The target is a DUF458 domain-containing protein from Thermotogae.

Target sequence: MKKGGNVFKLKNPTIGTIEFKDLTNFIELFLENKSYKVWVGTDSHARDGVVTFATAIVIYKVGNGATYFYYVTHERRSYDMYSRLIREAEFSLNTAEFIENHLNLIKPEIHLDIGLNGRSKEVFNVVTGYVKGLGYDYKIKPESFAATNVAHLYTK

Starting minibinder: SEWDELSDEEFVARVRRLYRRQGMSPEAIRKFLVSRMGEERLEERLEGLSEEDLSIVERVLRGEENQ

None of these binders has been made or assayed; all structures and binding effects are computed.

What is the expected affinity change for the binder variant with L to F at position 18 and K to A at position 31?

Prediction: A large decrease. In the starting binder, L18 in helix 1 rests against target T14 and I15, while K31 in helix 2 only grazes target L29. The variant cannot be placed reliably on the target. The phenyl ring may be too bulky for its site, although the two replacements are not separated here. The starting binder remains the working design.

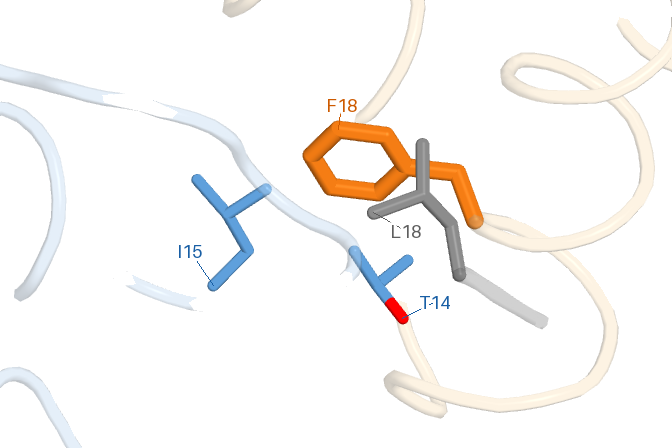
L to F at binder position 18 beside target T14 and I15, with the old side chain gray, the new one orange and target residues blue. Here and below, any dashes link polar atoms that lie close in one sampled model; the description keeps to bonds found in a majority of the models.

What do W to N at position 3, S to A at position 25 and F to L at position 32 do to the interaction?

Prediction: They loosen it greatly and are dropped. Beforehand, binder W3 hydrogen-bonds to the backbone of target I15, binder S25 bonds to target E32, and binder F32 in helix 2 lies against target I15 and L29. No dependable arrangement emerges afterward. Losing a hydroxyl and two aromatic side chains could weaken all three sites.

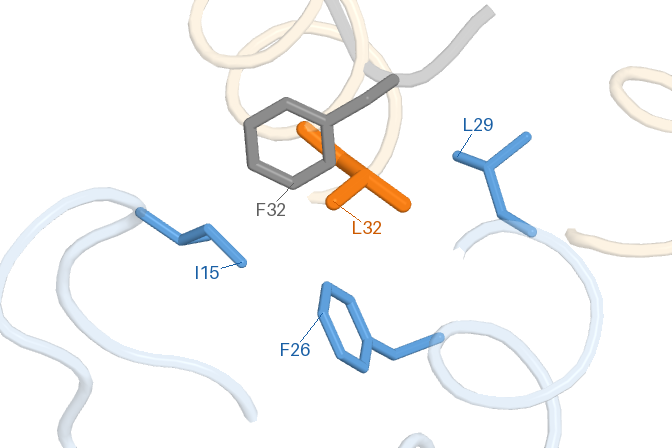
F to L at binder position 32, with target I15, F26 and L29.

Is binding impaired by L to F at position 18, K to M at position 31 and R to K at position 36?

Prediction: Yes, severely, so the working design stands. Besides the two sites changed in the first variant, this one alters binder R36, which hydrogen-bonds to the backbone of target T17. Lysine keeps the charge but has less reach. The new contacts are uncertain, and the recurring phenylalanine at binder position 18 is also a suspect.

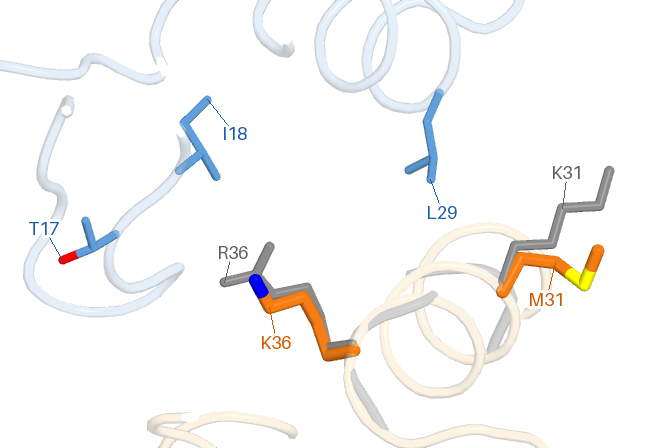
R to K at position 36 and K to M at position 31, overlaid on the earlier pose with target T17, I18 and L29.

How is affinity expected to change with E to Y at position 2, W to F at position 3 and F to I at position 32?

Prediction: It falls sharply, and the variant is set aside. In the working design, E2 touches target G16 and hydrogen-bonds to the backbone of target T17, next to the bond from binder W3 to target I15. Phenylalanine lacks tryptophan's ring NH, and isoleucine lacks the flat face of binder F32. Any of the replacements could matter, as the model settles on no clear complex.

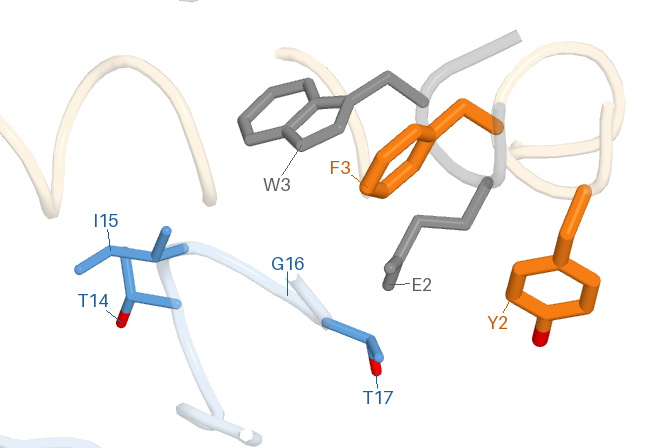
E to Y at position 2 and W to F at position 3, overlaid on the earlier pose with target T14, I15, G16 and T17.

What does R to G at position 17 do to the interaction with the target?

Prediction: It tightens the interaction, and this variant becomes the working design. Binder R17 in helix 1 both hydrogen-bonds to target T14 and leans on it, whereas glycine hardly reaches it. Neighbours take over: binder R14 now lies against target T14 and bonds to its backbone, and binder R21 also bonds to that threonine. Binder A28 loses its contact with target L29. Removing one long side chain plausibly gives the arginines a helical turn away better access.

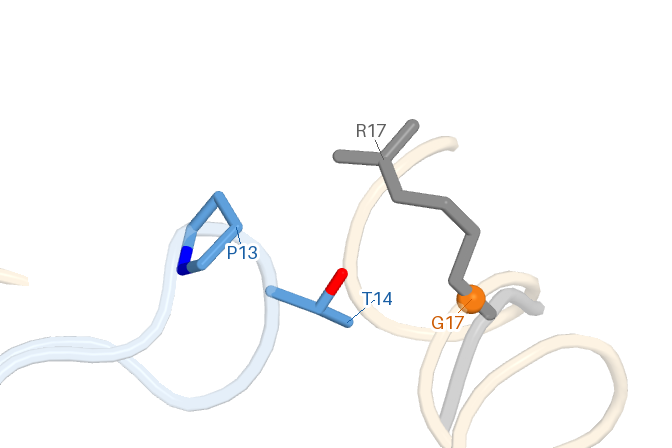
R to G at binder position 17, with target P13 and T14.

Is binding impaired by L to M at position 18, R to K at position 21 and F to V at position 32?

Prediction: Yes, heavily, and none is kept. Binder L18 contacts target T14 and I15, binder R21 bonds to target T14, and binder F32 covers target I15, F26 and L29. The variant has no trustworthy placement. Valine seems too small to span that hydrophobic patch, though the other replacements may contribute.

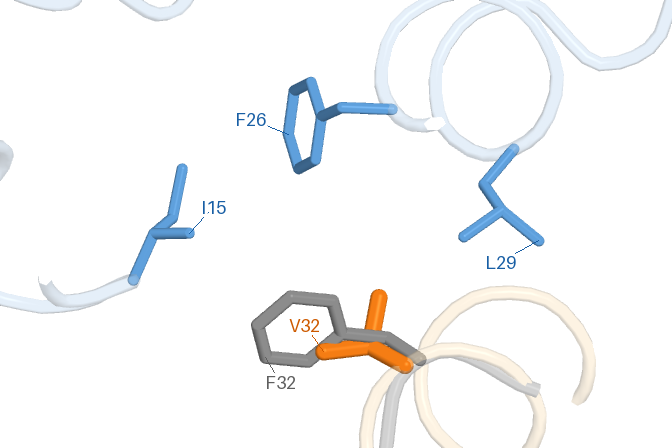
F to V at position 32, overlaid on the earlier pose with target I15, F26 and L29.

What is the expected affinity change for F to E at position 32?

Prediction: A large decrease, so binder F32 stays. Its ring sits on three nonpolar target side chains, I15, F26 and L29, and with glutamate the complex is no longer well defined. A carboxylate here would probably have to shed water without finding a polar partner.

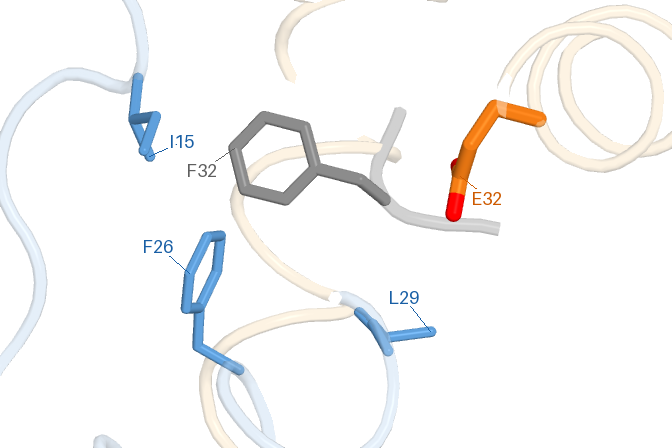
F to E at position 32, overlaid on the earlier pose with target I15, F26 and L29.

What do L to M at position 18 and E to R at position 44 do to the interaction?

Prediction: They tighten it, and both enter the working design. Methionine touches target T14 and I15 more lightly than leucine does, but the following binder loop gains contacts: Q22 bonds to target N12, the G23 backbone bonds to target K61, and M24 settles against target I15. Binder R14 loses its backbone bond to target T14. Flexible methionine may let the loop seat more closely. Position 44 in helix 3 has no lasting target contact with either residue, but an indirect contribution is possible.

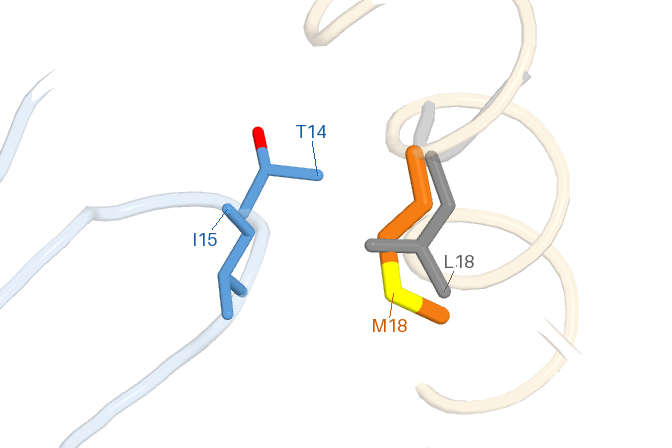
L to M at binder position 18, with target T14 and I15.

Is binding impaired by R to K at position 14?

Prediction: Yes, greatly, and the arginine is retained. Binder R14 rests on target T14. Lysine instead hydrogen-bonds to the backbone of target P13 and T14, and binder F32 picks up contact with target L29. These apparent gains do not explain the result; added hydrogen bonds need not mean a better design.

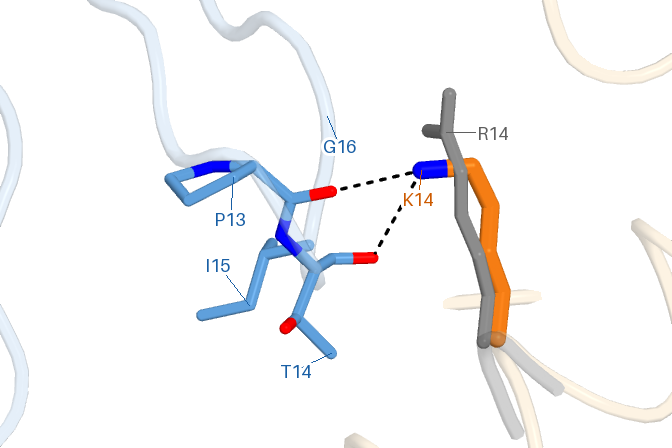
R to K at binder position 14, with target P13, T14, I15 and G16.

What affinity change is expected from E to R at position 2, M to R at position 18 and R to E at position 21?

Prediction: A steep drop, leaving the working design unchanged. Charge is reversed at binder E2, which bonds to the target T17 backbone, and at binder R21, which bonds to target T14. Arginine at position 18 also brings a charge near the nonpolar target I15, which may be costly. Without a credible model of the complex, the cause stays open.

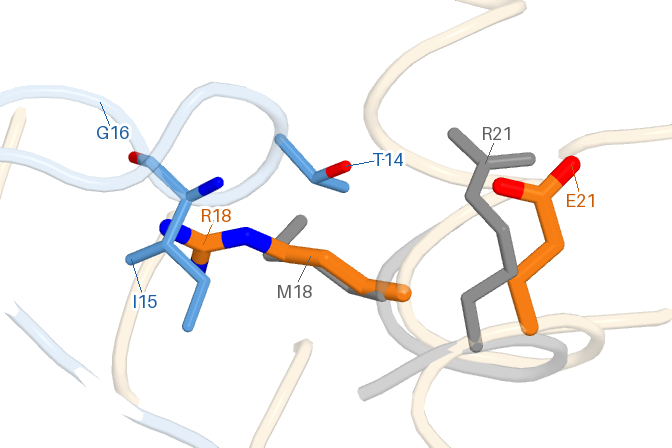
M to R at position 18 and R to E at position 21, overlaid on the earlier pose with target T14, I15 and G16.

What does A to L at position 28 do to the interaction?

Prediction: It loosens it greatly and is rejected. Binder A28 in helix 2 sits directly against target L29 in the working design, and the leucine variant finds no convincing fit. Although the neighbouring surface is hydrophobic, there is probably room for only a small side chain.

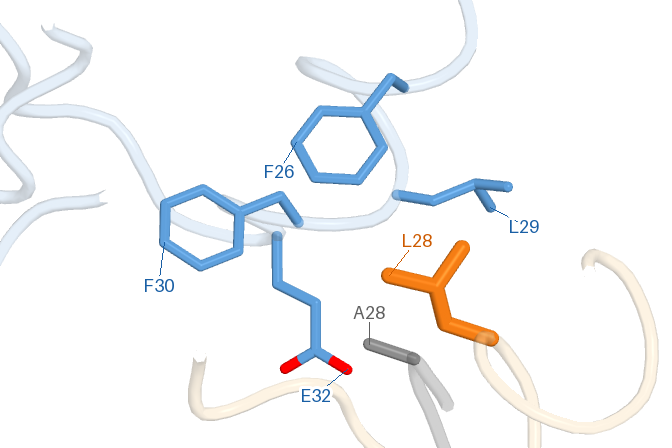
A to L at binder position 28, with target F26, L29, F30 and E32.

Is binding impaired by F to V at position 32 alone?

Prediction: Yes, severely, so phenylalanine remains. Binder F32 contacts target I15 and F26, while the valine variant's position on the target is unresolved. Being hydrophobic is evidently insufficient: a short, branched side chain probably cannot reach the surface that the ring covers.

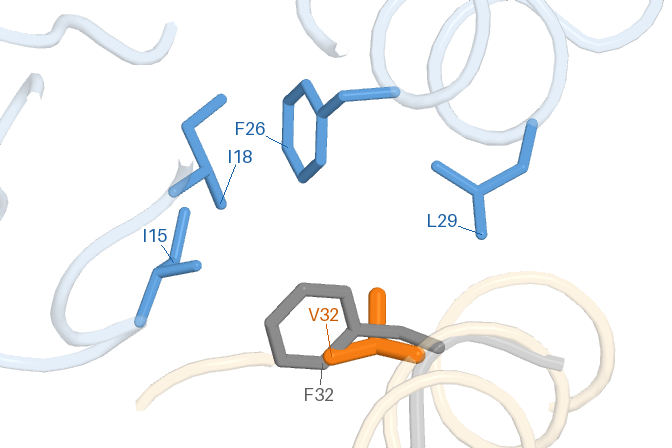
F to V at position 32, overlaid on the earlier pose with target I15, I18, F26 and L29.

What is the expected affinity change for R to W at position 21, K to Q at position 31 and F to P at position 32?

Prediction: A large decrease, and all three are discarded. In the working design, R21 bonds to target T14, K31 lies along target L29, and F32 meets target I15 and F26. No reliable contacts can be assigned afterward. Proline removes the aromatic ring and may distort helix 2, making it a likely but unproven contributor.

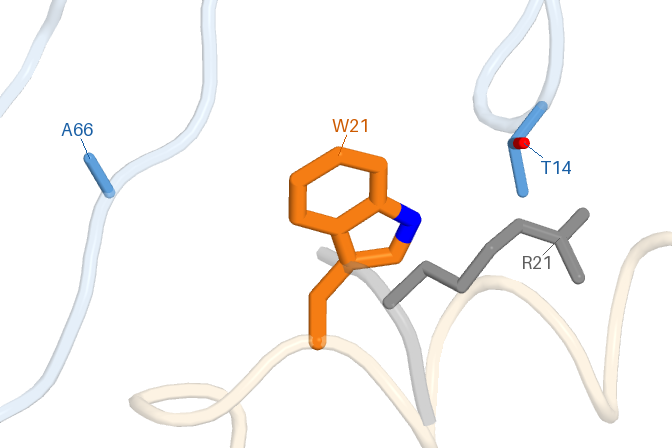
R to W at position 21, overlaid on the earlier pose with target T14 and A66.

What do D to A at position 4, Q to R at position 22 and E to R at position 58 do to the interaction?

Prediction: They weaken it sharply and are not carried forward. Binder D4 and E58 make no persistent target contact, whereas binder Q22 hydrogen-bonds to target N12 and T67 and nestles against target T14 and I15. The variant yields no clear binding geometry. A longer, charged residue may not fit at position 22, although that replacement is not tried alone.

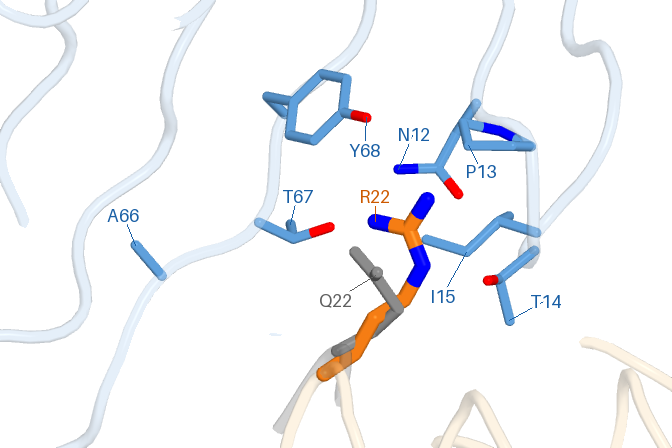
Q to R at position 22, overlaid on the earlier pose with target N12, P13, T14, I15, A66, T67 and Y68.

Is binding impaired by R to E at position 21, E to N at position 27 and S to D at position 55?

Prediction: Not at all; it is enhanced, and the working design takes all three. Binder E27 in helix 2 holds a negative charge near target E32, and asparagine exchanges that likely repulsion for a hydrogen bond. Binder position 21 gives up its bond to target T14 and only brushes target T14 and A66, while position 55 in helix 4 still has no steady contact. Binder F32 also regains target L29. Relief of the charge conflict is the simplest reading, but no variant isolates it.

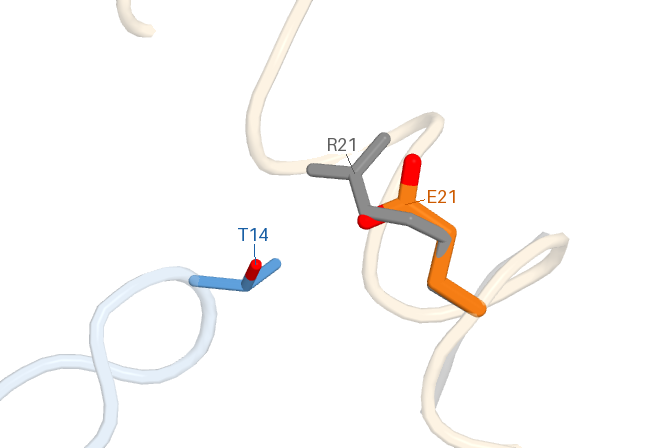
R to E at binder position 21, with target T14.

How is affinity expected to change with A to R at position 13, Q to N at position 22 and A to S at position 28?

Prediction: It increases, and all three join the working design. Binder R13 reaches the backbone of target P13 with a hydrogen bond, where alanine has no lasting contact. Binder N22 keeps the bonds to target N12 and T67 and the contact with I15, while trading packing against target T14 for T67. Binder S28 still rests on target L29 and adds a bond to its backbone. Serine is presumably small enough to fit where leucine is not, but the gain belongs to the set.

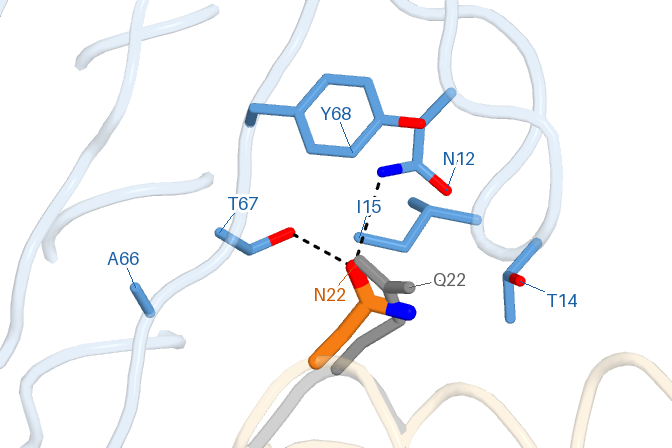
Q to N at binder position 22, with target N12, T14, I15, A66, T67 and Y68.

What do E to H at position 2, E to R at position 10 and R to E at position 14 do to the interaction?

Prediction: They loosen it greatly, and the working design stands. Binder E2 holds target G16 and the T17 backbone, binder R14 leans on target T14, and binder E10 has no regular partner on the target. The variant cannot be positioned with confidence. Position 14 is a suspect, since even lysine fares poorly there, but the others may share the cost.

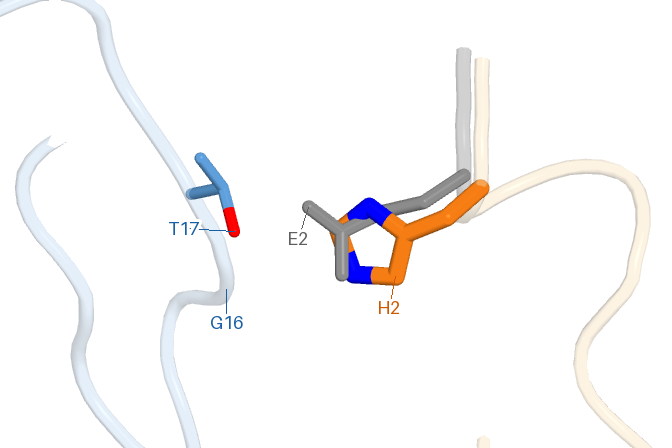
E to H at position 2, overlaid on the earlier pose with target G16 and T17.

Is binding impaired by M to Y at position 18?

Prediction: Yes, heavily, so methionine is kept. Binder M18 now lies against target I15, and tyrosine leaves the complex poorly defined. A rigid aromatic ring probably crowds this target loop, which would also fit the two variants with phenylalanine here.

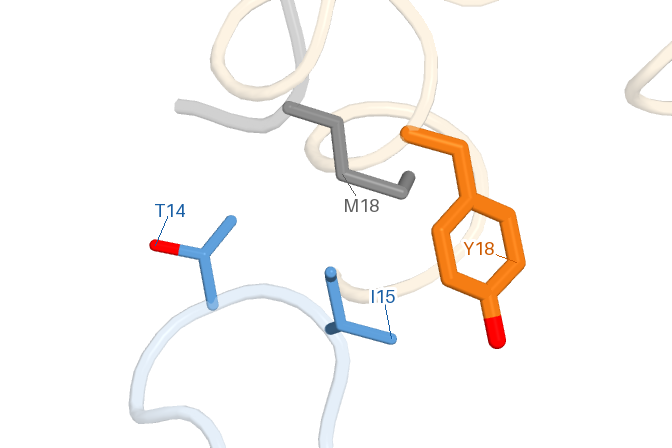
M to Y at binder position 18, with target T14 and I15.

What is the expected affinity change for F to I at position 32?

Prediction: A large decrease, and the replacement is dropped. Binder F32 spans target I15, F26 and L29, whereas isoleucine keeps only L29. Binder N22 and M24 both lose contact with target I15, and N22 exchanges its bond to target N12 for one to target T14. The ring thus appears to help keep the neighbouring binder loop seated.

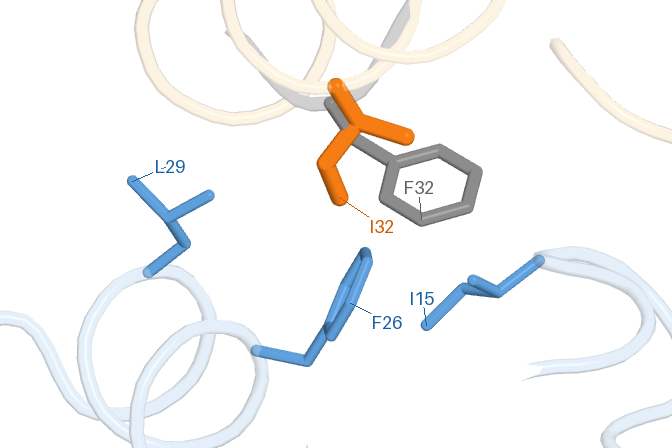
F to I at binder position 32, with target I15, F26 and L29.

The best design overall, predicted to bind far better than the start, carries the new residues R13, G17, M18, E21, N22, N27, S28, R44 and D55.

Its sequence: SEWDELSDEEFVRRVRGMYRENGMSPNSIRKFLVSRMGEERLERRLEGLSEEDLDIVERVLRGEENQ

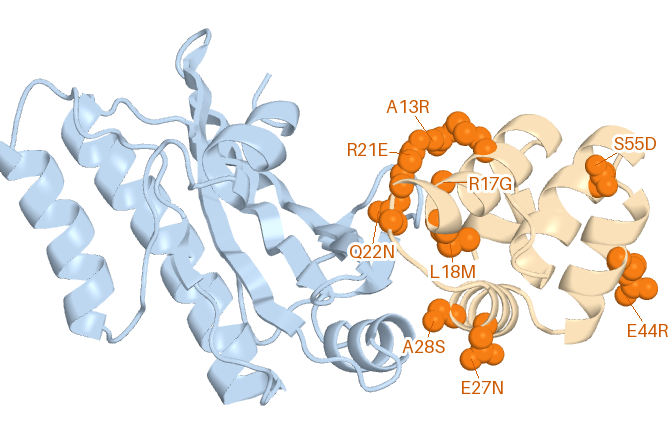
The whole final complex, with the target pale blue, the binder pale orange and side chains that differ from the start as orange spheres.

The predictions favor a binder that covers the hydrophobic patch of target I15, F26, L29 and F30. Binder F32 is central, and every variant replacing it fares far worse. It is supported by binder M24 on target I15, F26 and F30, by a flexible, nonaromatic M18 on target I15, and by K31 on target L29. Binder position 28 suits a small residue, with serine able to bond to the target L29 backbone.

Around that patch, the predictions favor well-placed polar groups. Binder E2, W3, R13 and R36 bond to the target backbone between P13 and T17. A neutral amide at binder position 22 links target N12 and T67, the binder G23 backbone meets target K61, and the uncharged binder S25 and N27 bond to target E32. Beside target T14, arginine is preferred over lysine at binder position 14, and glycine over arginine at position 17.

The modelled outcomes argue against shrinking or charging binder position 32, putting an aromatic ring at 18 or adding bulk at 28. More tentatively, because the evidence comes from combined replacements, they also disfavor arginine at 22, a negative charge facing target E32, and disturbing binder E2 and W3.